Q: What is the target, and where is the site?

A: It is a VapC family toxin from a Treponema type II toxin-antitoxin system. The site is mostly helical, with adjoining loops and a little strand. The structures and binding effects here are model predictions, and experiments might show otherwise.

Q: The target sequence is: MNIVLDASAAIEMALNMKHASLFKEICANADCIFAPDIYPSEITNVFWKYRNFSSLDTTICEKGIEYCIELIDDFIHTKLLCNKAYKESIKYRHPVYDMFYLIVAQKYNAKLLTRDKKLAKISAEMNIEVISY

The starting binder, a nanobody, is: QVQLQESGGGLVQAGGSLRLSCTYSGQTFLIFSMGWFRQAPGKERETVATIIILRGRTQYADAVKGRFTISRDNAKDTVYLEMNSLKPEDTAVYYCASGFLRYLSSSTANWGQGTQVTVSS

A model of the two together, with the target as the first chain:
Amino acid sequence: MNIVLDASAAIEMALNMKHASLFKEICANADCIFAPDIYPSEITNVFWKYRNFSSLDTTICEKGIEYCIELIDDFIHTKLLCNKAYKESIKYRHPVYDMFYLIVAQKYNAKLLTRDKKLAKISAEMNIEVISY
Amino acid sequence: QVQLQESGGGLVQAGGSLRLSCTYSGQTFLIFSMGWFRQAPGKERETVATIIILRGRTQYADAVKGRFTISRDNAKDTVYLEMNSLKPEDTAVYYCASGFLRYLSSSTANWGQGTQVTVSS
Repeated sequence: MNIVLDASAAIEMALNMKHASLFKEICANADCIFAPDIYPSEITNVFWKYRNFSSLDTTICEKGIEYCIELIDDFIHTKLLCNKAYKESIKYRHPVYDMFYLIVAQKYNAKLLTRDKKLAKISAEMNIEVISY
Repeated sequence: QVQLQESGGGLVQAGGSLRLSCTYSGQTFLIFSMGWFRQAPGKERETVATIIILRGRTQYADAVKGRFTISRDNAKDTVYLEMNSLKPEDTAVYYCASGFLRYLSSSTANWGQGTQVTVSS
């Protein structure tokens, strides 16, 4: 089973939050875990917000970023996906950044792991299997 | 924040077996991978075996393939090295380490204190 992992699910695991064990079990049984190459930037920005707005320790943030990046087996270059991501973003009225995750899921016949309810809904509409808690 | 304790070393005759244990504690959510390393007198520390804790994937040095097995018991927070068909050249201090796979052999990993394995001919 192939998986596309989004930032929300990755952070759930890195910080051992309420649903971390469920996502970890799915990742443990995955053949390959994919993400678009914007994922490291998105992860880094989330931990910057945790440090600046929630006073999370900077060493924990640095290790959390590394953990999230190490979860991914293959980062997919978005350079060749921009036209499709733009068209899907208009069609579904949803930001382009999230469309990269869905396009990668289609390309690799992967299930999407996410905590983002909007992304999960659009995933289902595109016939992409989604695992969300 | 992660603490490692090795055990199971000792003296064994060539052809014999030993099982090393490494118990880890502390902030275990930061543990991505674990490994066994060894250092013989006058030699640099070398990788023996590694395991990704979440996914159970293992890698072995060529010198130990087929003879050594790394495994984990997540219920006991312990990683094992089963060493079979031991040779005198396996004589070394064996260390466990925790960290990210890319940095597991580096000074930034968390290292145990080491356990001596001596294989007599």

How do they meet?

A: Numbering runs sequentially along each chain, without an antibody scheme. The binder's CDR1 and CDR3 loops face the target helix bearing Lys63, Glu66, Tyr67 and Glu70, while CDR2 reaches the target's Lys24, Ala30 and Asp73. Each step makes substitutions in the baseline, the best binder so far.

Q: The first step puts glutamine in place of Phe32, glycine in place of Arg55 and valine in place of Arg57. Phe32 rests on the target's Tyr67 and Glu70. Both arginines hydrogen-bond to target backbone, and Arg55 also pairs with the target's Asp73. Is this variant predicted to outperform the baseline?

A: No, it underperforms, and cannot be placed reliably on the target. Removing aromatic packing and both arginines together probably leaves too little to hold it.

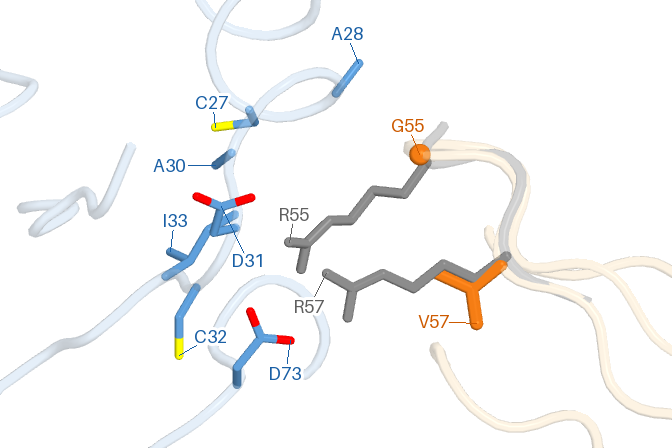
Glycine in place of Arg55 and valine in place of Arg57, overlaid on the earlier pose near the target's Ala30, Asp31 and Asp73, with old side chains gray, new ones orange and target residues blue. Dashes in these pictures mark polar contacts in a single prediction; the discussion ignores those that don't recur across predictions.

Q: Next come aspartate in place of Ile52, which has no lasting target contact, and asparagine in place of Phe100, which lies against the target's Glu66 and Tyr67. Do they make the modelled binder stickier?

A: Yes, stickier, and both carry forward. Asn100 hydrogen-bonds to the target's Glu70, and the binder's Thr108 to Glu66, though the binder's Arg102 loses its salt bridge there. A small amide plausibly suits this acidic patch better than a ring. Asp52 makes no steady contact, but could contribute indirectly.

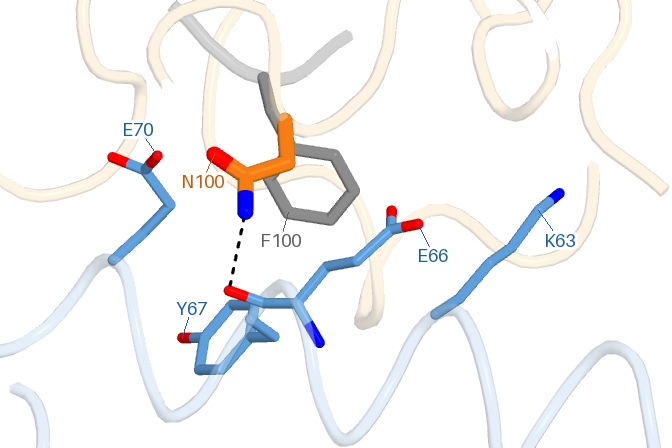
Asparagine in place of Phe100, with the target's Lys63, Glu66, Tyr67 and Glu70.

Q: Now take serine in place of Phe29, methionine in place of Leu30 and glutamate in place of Asn110. Phe29 touches the target's Leu15 and Asn16, Leu30 its Ile60 and Lys63, and Asn110 hydrogen-bonds to that lysine. Is this variant expected to bind less well than the baseline?

A: No, better binding is expected, and this becomes the baseline. Ser29 hydrogen-bonds to the target's Ala14 backbone, Met30 extends its reach to the target's Ala14, Gly64 and Tyr67, and Glu110 forms a salt bridge with Lys63. Any of these might explain the gain.

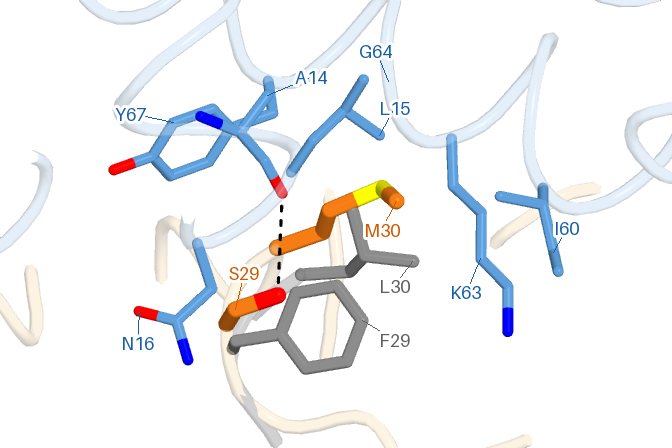
Methionine in place of Leu30 and serine in place of Phe29, with the target's Ala14, Asn16, Lys63 and Tyr67.

Q: What about tyrosine in place of Phe32, lysine in place of Arg102 and valine in place of Thr108? On the target, Phe32 meets Tyr67, Glu70 and Leu71, Arg102 grazes Glu70, and Thr108 hydrogen-bonds to Glu66. Is the variant expected to outperform the baseline?

A: No, it underperforms. Lys102 gains a salt bridge to Glu70, but Tyr32 loses Leu71, and Val108, lacking a hydroxyl, leaves Glu66. The binder's Asn100 also trades Glu70 for Glu66. The losses seem to outweigh the new charge pair.

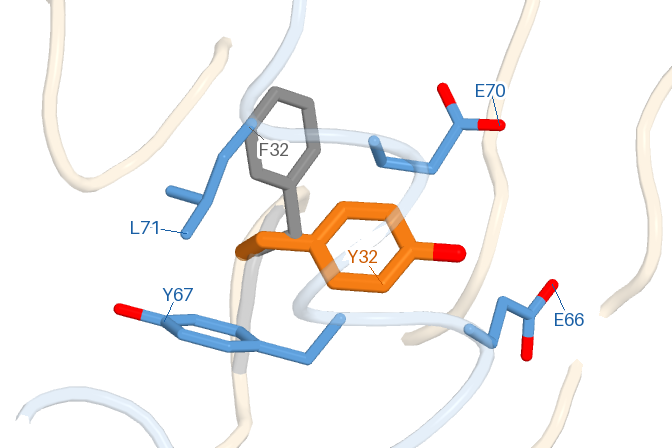
Tyrosine in place of Phe32, with the target's Tyr67, Glu70 and Leu71.

Q: Consider aspartate in place of Leu54, which sits against the target's Lys24 and Ala28, and lysine in place of Thr108, still bonded to the target's Glu66. Is the binder predicted to be stickier?

A: No, much less sticky, with no dependable pose. Both new charges look complementary to their neighbours, but leucine probably supplies nonpolar packing that aspartate cannot. Lys108 may share the blame.

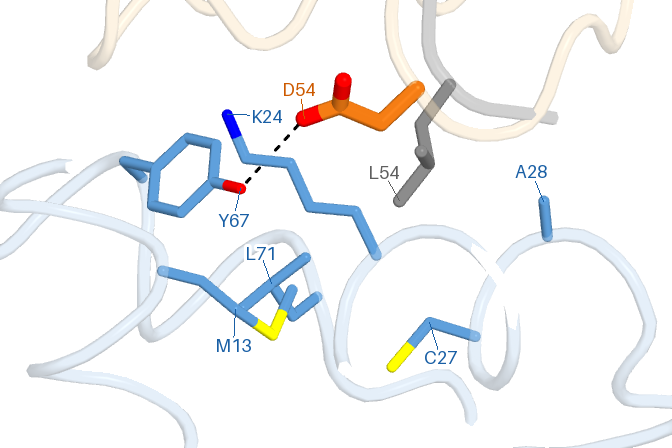
Aspartate in place of Leu54, with the target's Lys24, Ala28 and Leu71.

Q: Another step puts threonine in place of Ile31, tryptophan in place of Leu54 and glycine in place of Asn100. On the target, Ile31 brushes Tyr67, Leu54 meets Lys24 and Ala28, and Asn100 hydrogen-bonds to Glu70. Is weaker binding predicted?

A: Yes, far weaker binding is predicted, and the placement is uncertain. Tryptophan may be too bulky here, and glycine has no side chain to bond with Glu70.

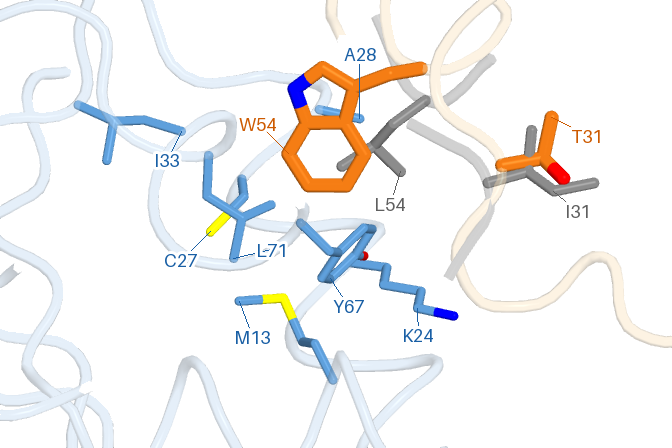
Tryptophan in place of Leu54 and threonine in place of Ile31, with the target's Lys24, Ala28 and Tyr67.

Q: From those same contacts, take valine in place of Ile31, proline in place of Leu54 and phenylalanine in place of Asn100. Does this outperform the baseline in the predictions?

A: No, it underperforms badly, and no trustworthy pose emerges. Proline may distort CDR2, and restoring Phe100 removes the amide. The individual effects cannot be separated.

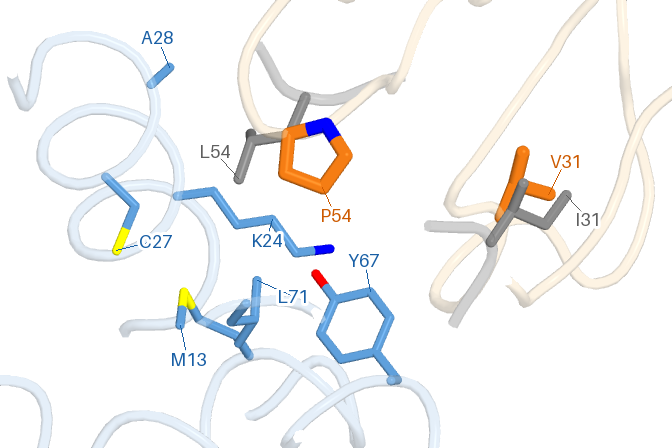
Proline in place of Leu54 and valine in place of Ile31, with the target's Lys24, Ala28 and Tyr67.

Q: Then comes arginine in place of Phe32, which contacts the target's Tyr67, Glu70 and Leu71, with aspartate in place of Ser105, which has no steady partner. Is the modelled binder stickier?

A: Yes, stickier, so both are kept. Arg32 hydrogen-bonds to the target's Glu70 backbone, while Asp105 stays unengaged. The binder's Ser29 gains a backbone hydrogen bond to the target's Lys24, and its Arg55 shifts from the target's Asp31 and Ile33 toward Cys27 and Ala28. Arginine plausibly suits the acidic surroundings, though it is not tested alone.

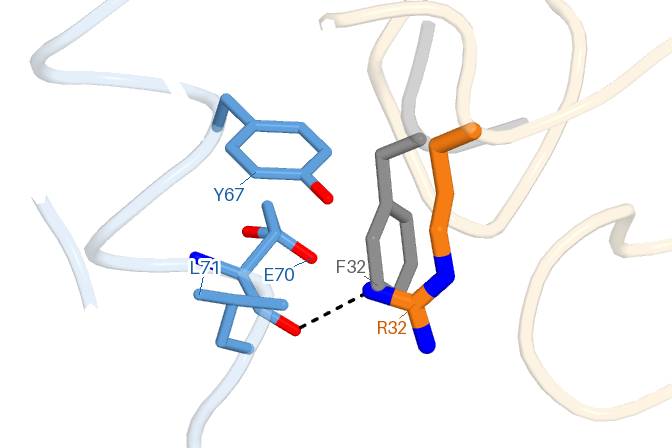
Arginine in place of Phe32, with the target's Tyr67, Glu70 and Leu71.

Q: Suppose glycine goes in place of Ser29 and lysine in place of Arg55. On the target, Ser29 engages Ala14, Asn16 and Lys24, while Arg55 bonds to the Cys27 and Ala30 backbone and pairs with Asp73. Would this variant be expected to bind less well than the baseline?

A: No, comparable binding is expected, and the baseline stands. Gly29 keeps only the Lys24 bond, and Lys55 keeps the backbone bonds but loses Asp73. Extra packing by the binder's Met30 and Leu54 may compensate.

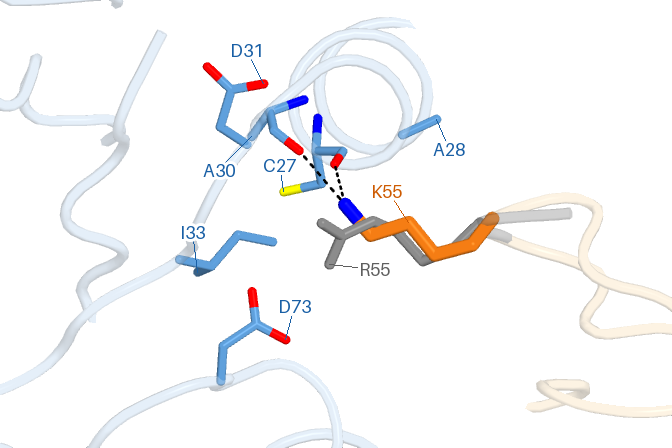
Lysine in place of Arg55, with the target's Cys27, Ala30 and Asp73.

Q: How about threonine in place of Ser29, with those same partners, and isoleucine in place of Arg102? That arginine now forms salt bridges with the target's Glu70 and Asp73 and bonds to the backbone of Glu70 and Ile72. Is the variant computed to outperform the baseline?

A: No, it underperforms. Thr29 retains only the target's Asn16, and Ile102 reaches Glu70 but cannot form salt bridges. Since glycine at 29 appears tolerable, the lost charge is a likely cause, although threonine's branching could also interfere.

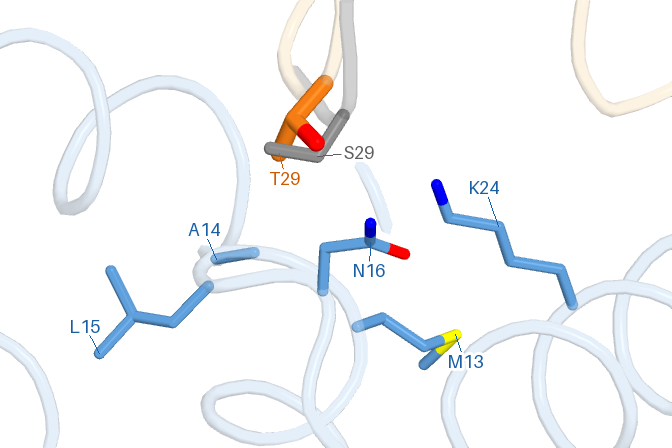
Threonine in place of Ser29, with the target's Ala14, Asn16 and Lys24.

Q: Take tyrosine in place of Asn100, which now hydrogen-bonds to the target's Glu66 and Lys63 backbone, and asparagine in place of Glu110, the salt-bridge partner of Lys63. Is the binder expected to be stickier?

A: No, far less sticky. Tyr100 leans on both target residues without hydrogen-bonding, and Asn110 has no stable contact. Losing these polar links together probably loosens CDR3's hold on the helix.

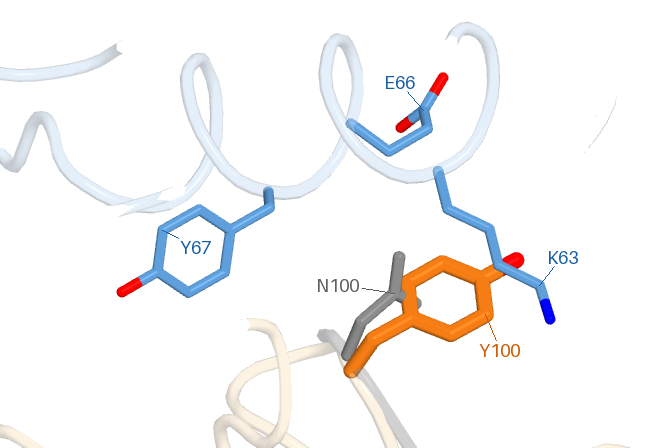
Tyrosine in place of Asn100, with the target's Lys63, Glu66 and Tyr67.

Q: Next are isoleucine in place of Leu54, which touches the target's Lys24, and lysine in place of Arg55, which engages the target's Cys27, Ala28, Ala30 and Asp73. Is the variant predicted to bind less well than the baseline?

A: Yes, weaker binding is predicted. Ile54 meets Ala28 instead of Lys24, and Lys55 keeps only its bonds to Cys27 and Ala30. Lys55 is tolerated alongside Gly29, so suspicion falls on isoleucine's different branching, without proof.

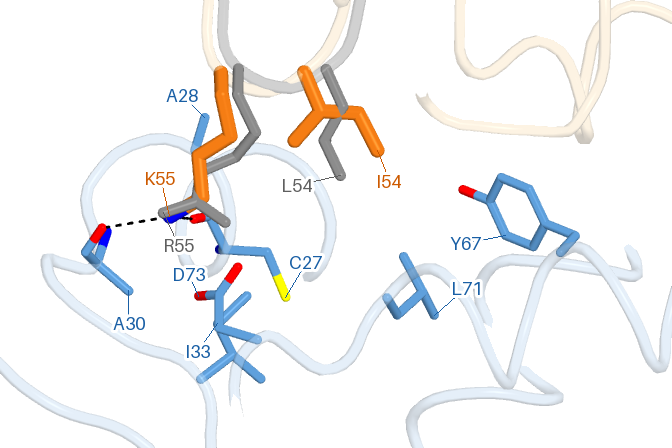
Lysine in place of Arg55 and isoleucine in place of Leu54, with the target's Cys27, Ala28, Ala30 and Asp73.

Q: Consider arginine in place of Ile31, histidine in place of Arg32 and tyrosine in place of Leu54. The old residues respectively skim the target's Tyr67, bond to its Glu70 backbone and touch its Lys24. Is this predicted to outperform the baseline?

A: No, it underperforms by a wide margin, and its position on the target is unresolved. Larger side chains at 31 and 54 may crowd the interface, while histidine lacks arginine's reach.

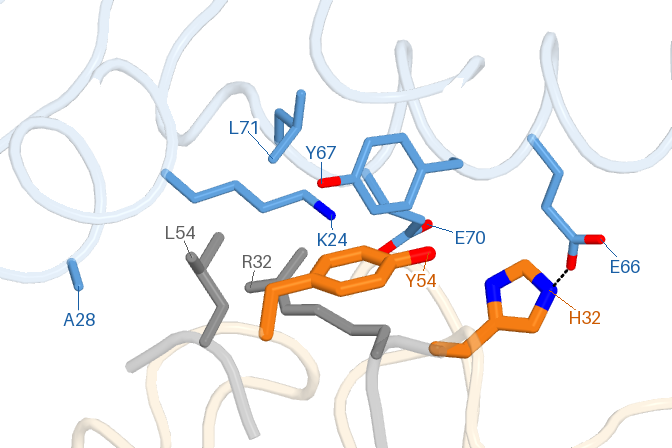
Tyrosine in place of Leu54 and histidine in place of Arg32, with the target's Lys24, Tyr67 and Glu70.

Q: Does glycine in place of Leu101, which lies against the target's Glu66 and Glu70, make the modelled binder stickier?

A: Yes, stickier. It joins the baseline, and as a lone substitution it earns the credit. Gly101 only grazes those glutamates. The backbone of the binder's Arg102 gains a hydrogen bond to Glu70, and Arg55 gains one to the target's Ala28 backbone, while Asn100 loses its hydrogen bonds but stays in contact. Removing a greasy side chain from beside the acids may let CDR3 settle better.

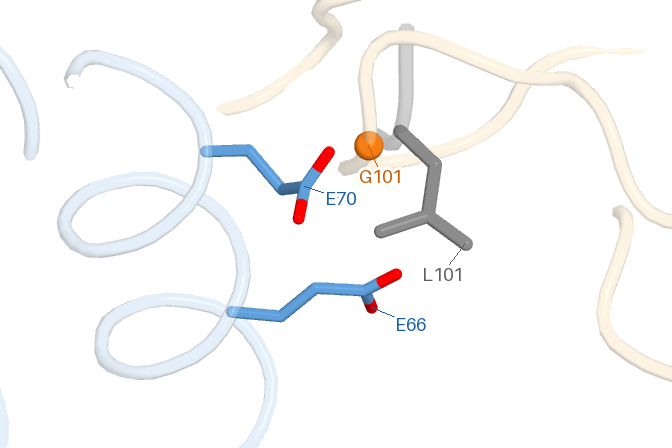
Glycine in place of Leu101, with the target's Glu66 and Glu70.

Q: Now take tyrosine in place of Arg32, phenylalanine in place of Leu54 and histidine in place of Asn100. On the target, Arg32 meets Tyr67 and the Glu70 backbone, Leu54 meets Lys24 and Ala28, and Asn100 meets Lys63 and Glu66. Is weaker binding expected?

A: Yes, far weaker binding is expected. Phe54 adds the target's Met13, Tyr67 and Leu71, and His100 keeps the same neighbours. Tyr32 gains Leu71 but loses the Glu70 hydrogen bond, and the binder's Arg55 loses its bond to Ala28. The contacts only partly explain so large a drop, and the rings may simply fit poorly.

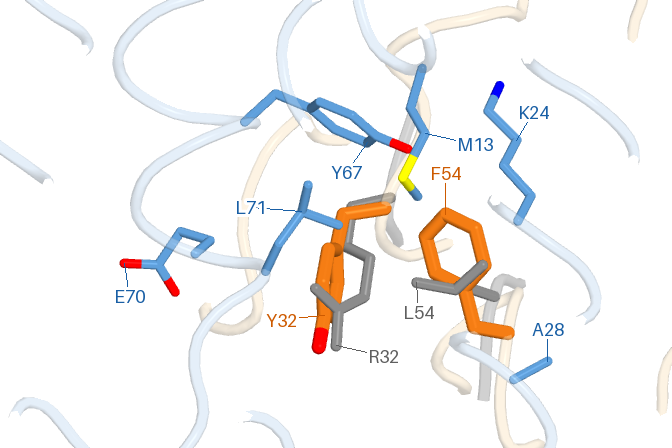
Phenylalanine in place of Leu54 and tyrosine in place of Arg32, with the target's Met13, Lys24, Tyr67 and Leu71.

Q: Which design is best overall?

A: It is the one that adds Gly101, which also carries Ser29, Met30, Arg32, Asp52, Asn100, Asp105 and Glu110. It is predicted to bind far better than the start, with a confidently modelled interface.

Its sequence is: QVQLQESGGGLVQAGGSLRLSCTYSGQTSMIRSMGWFRQAPGKERETVATIDILRGRTQYADAVKGRFTISRDNAKDTVYLEMNSLKPEDTAVYYCASGNGRYLDSSTAEWGQGTQVTVSS

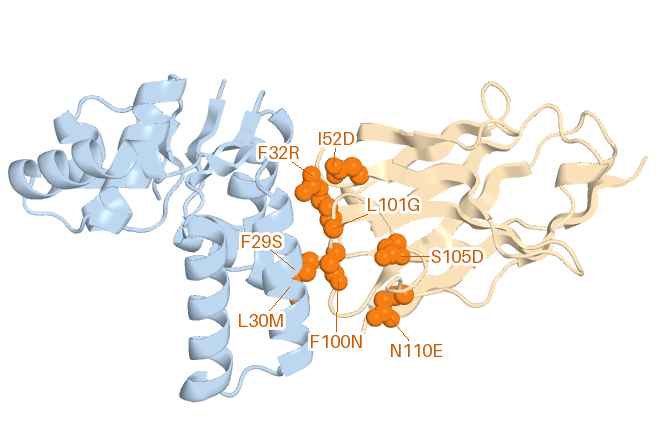
The whole final complex, with the target pale blue, the binder pale orange and side chains that differ from the start as orange spheres.

Q: What does this target want from a binder?

A: The predictions favor positive charge toward the target's Glu70 and Asp73, supplied by the binder's Arg32, Arg55 and Arg102, which also hydrogen-bond to target backbone. Lysine can serve at 55 in some settings. They favor glutamate at binder position 110, opposite the target's Lys63, and compact CDR3 residues against the helix, with asparagine at 100 and glycine at 101. The binder's Met30 and Leu54 provide nonpolar packing, and position 29 suits a small residue.

They disfavor rings at binder positions 32 and 100, removing the charge at 102 or 110, and replacing Leu54, since every variant that does so fares worse. Apart from glycine at 101, these preferences are inferred from combined substitutions.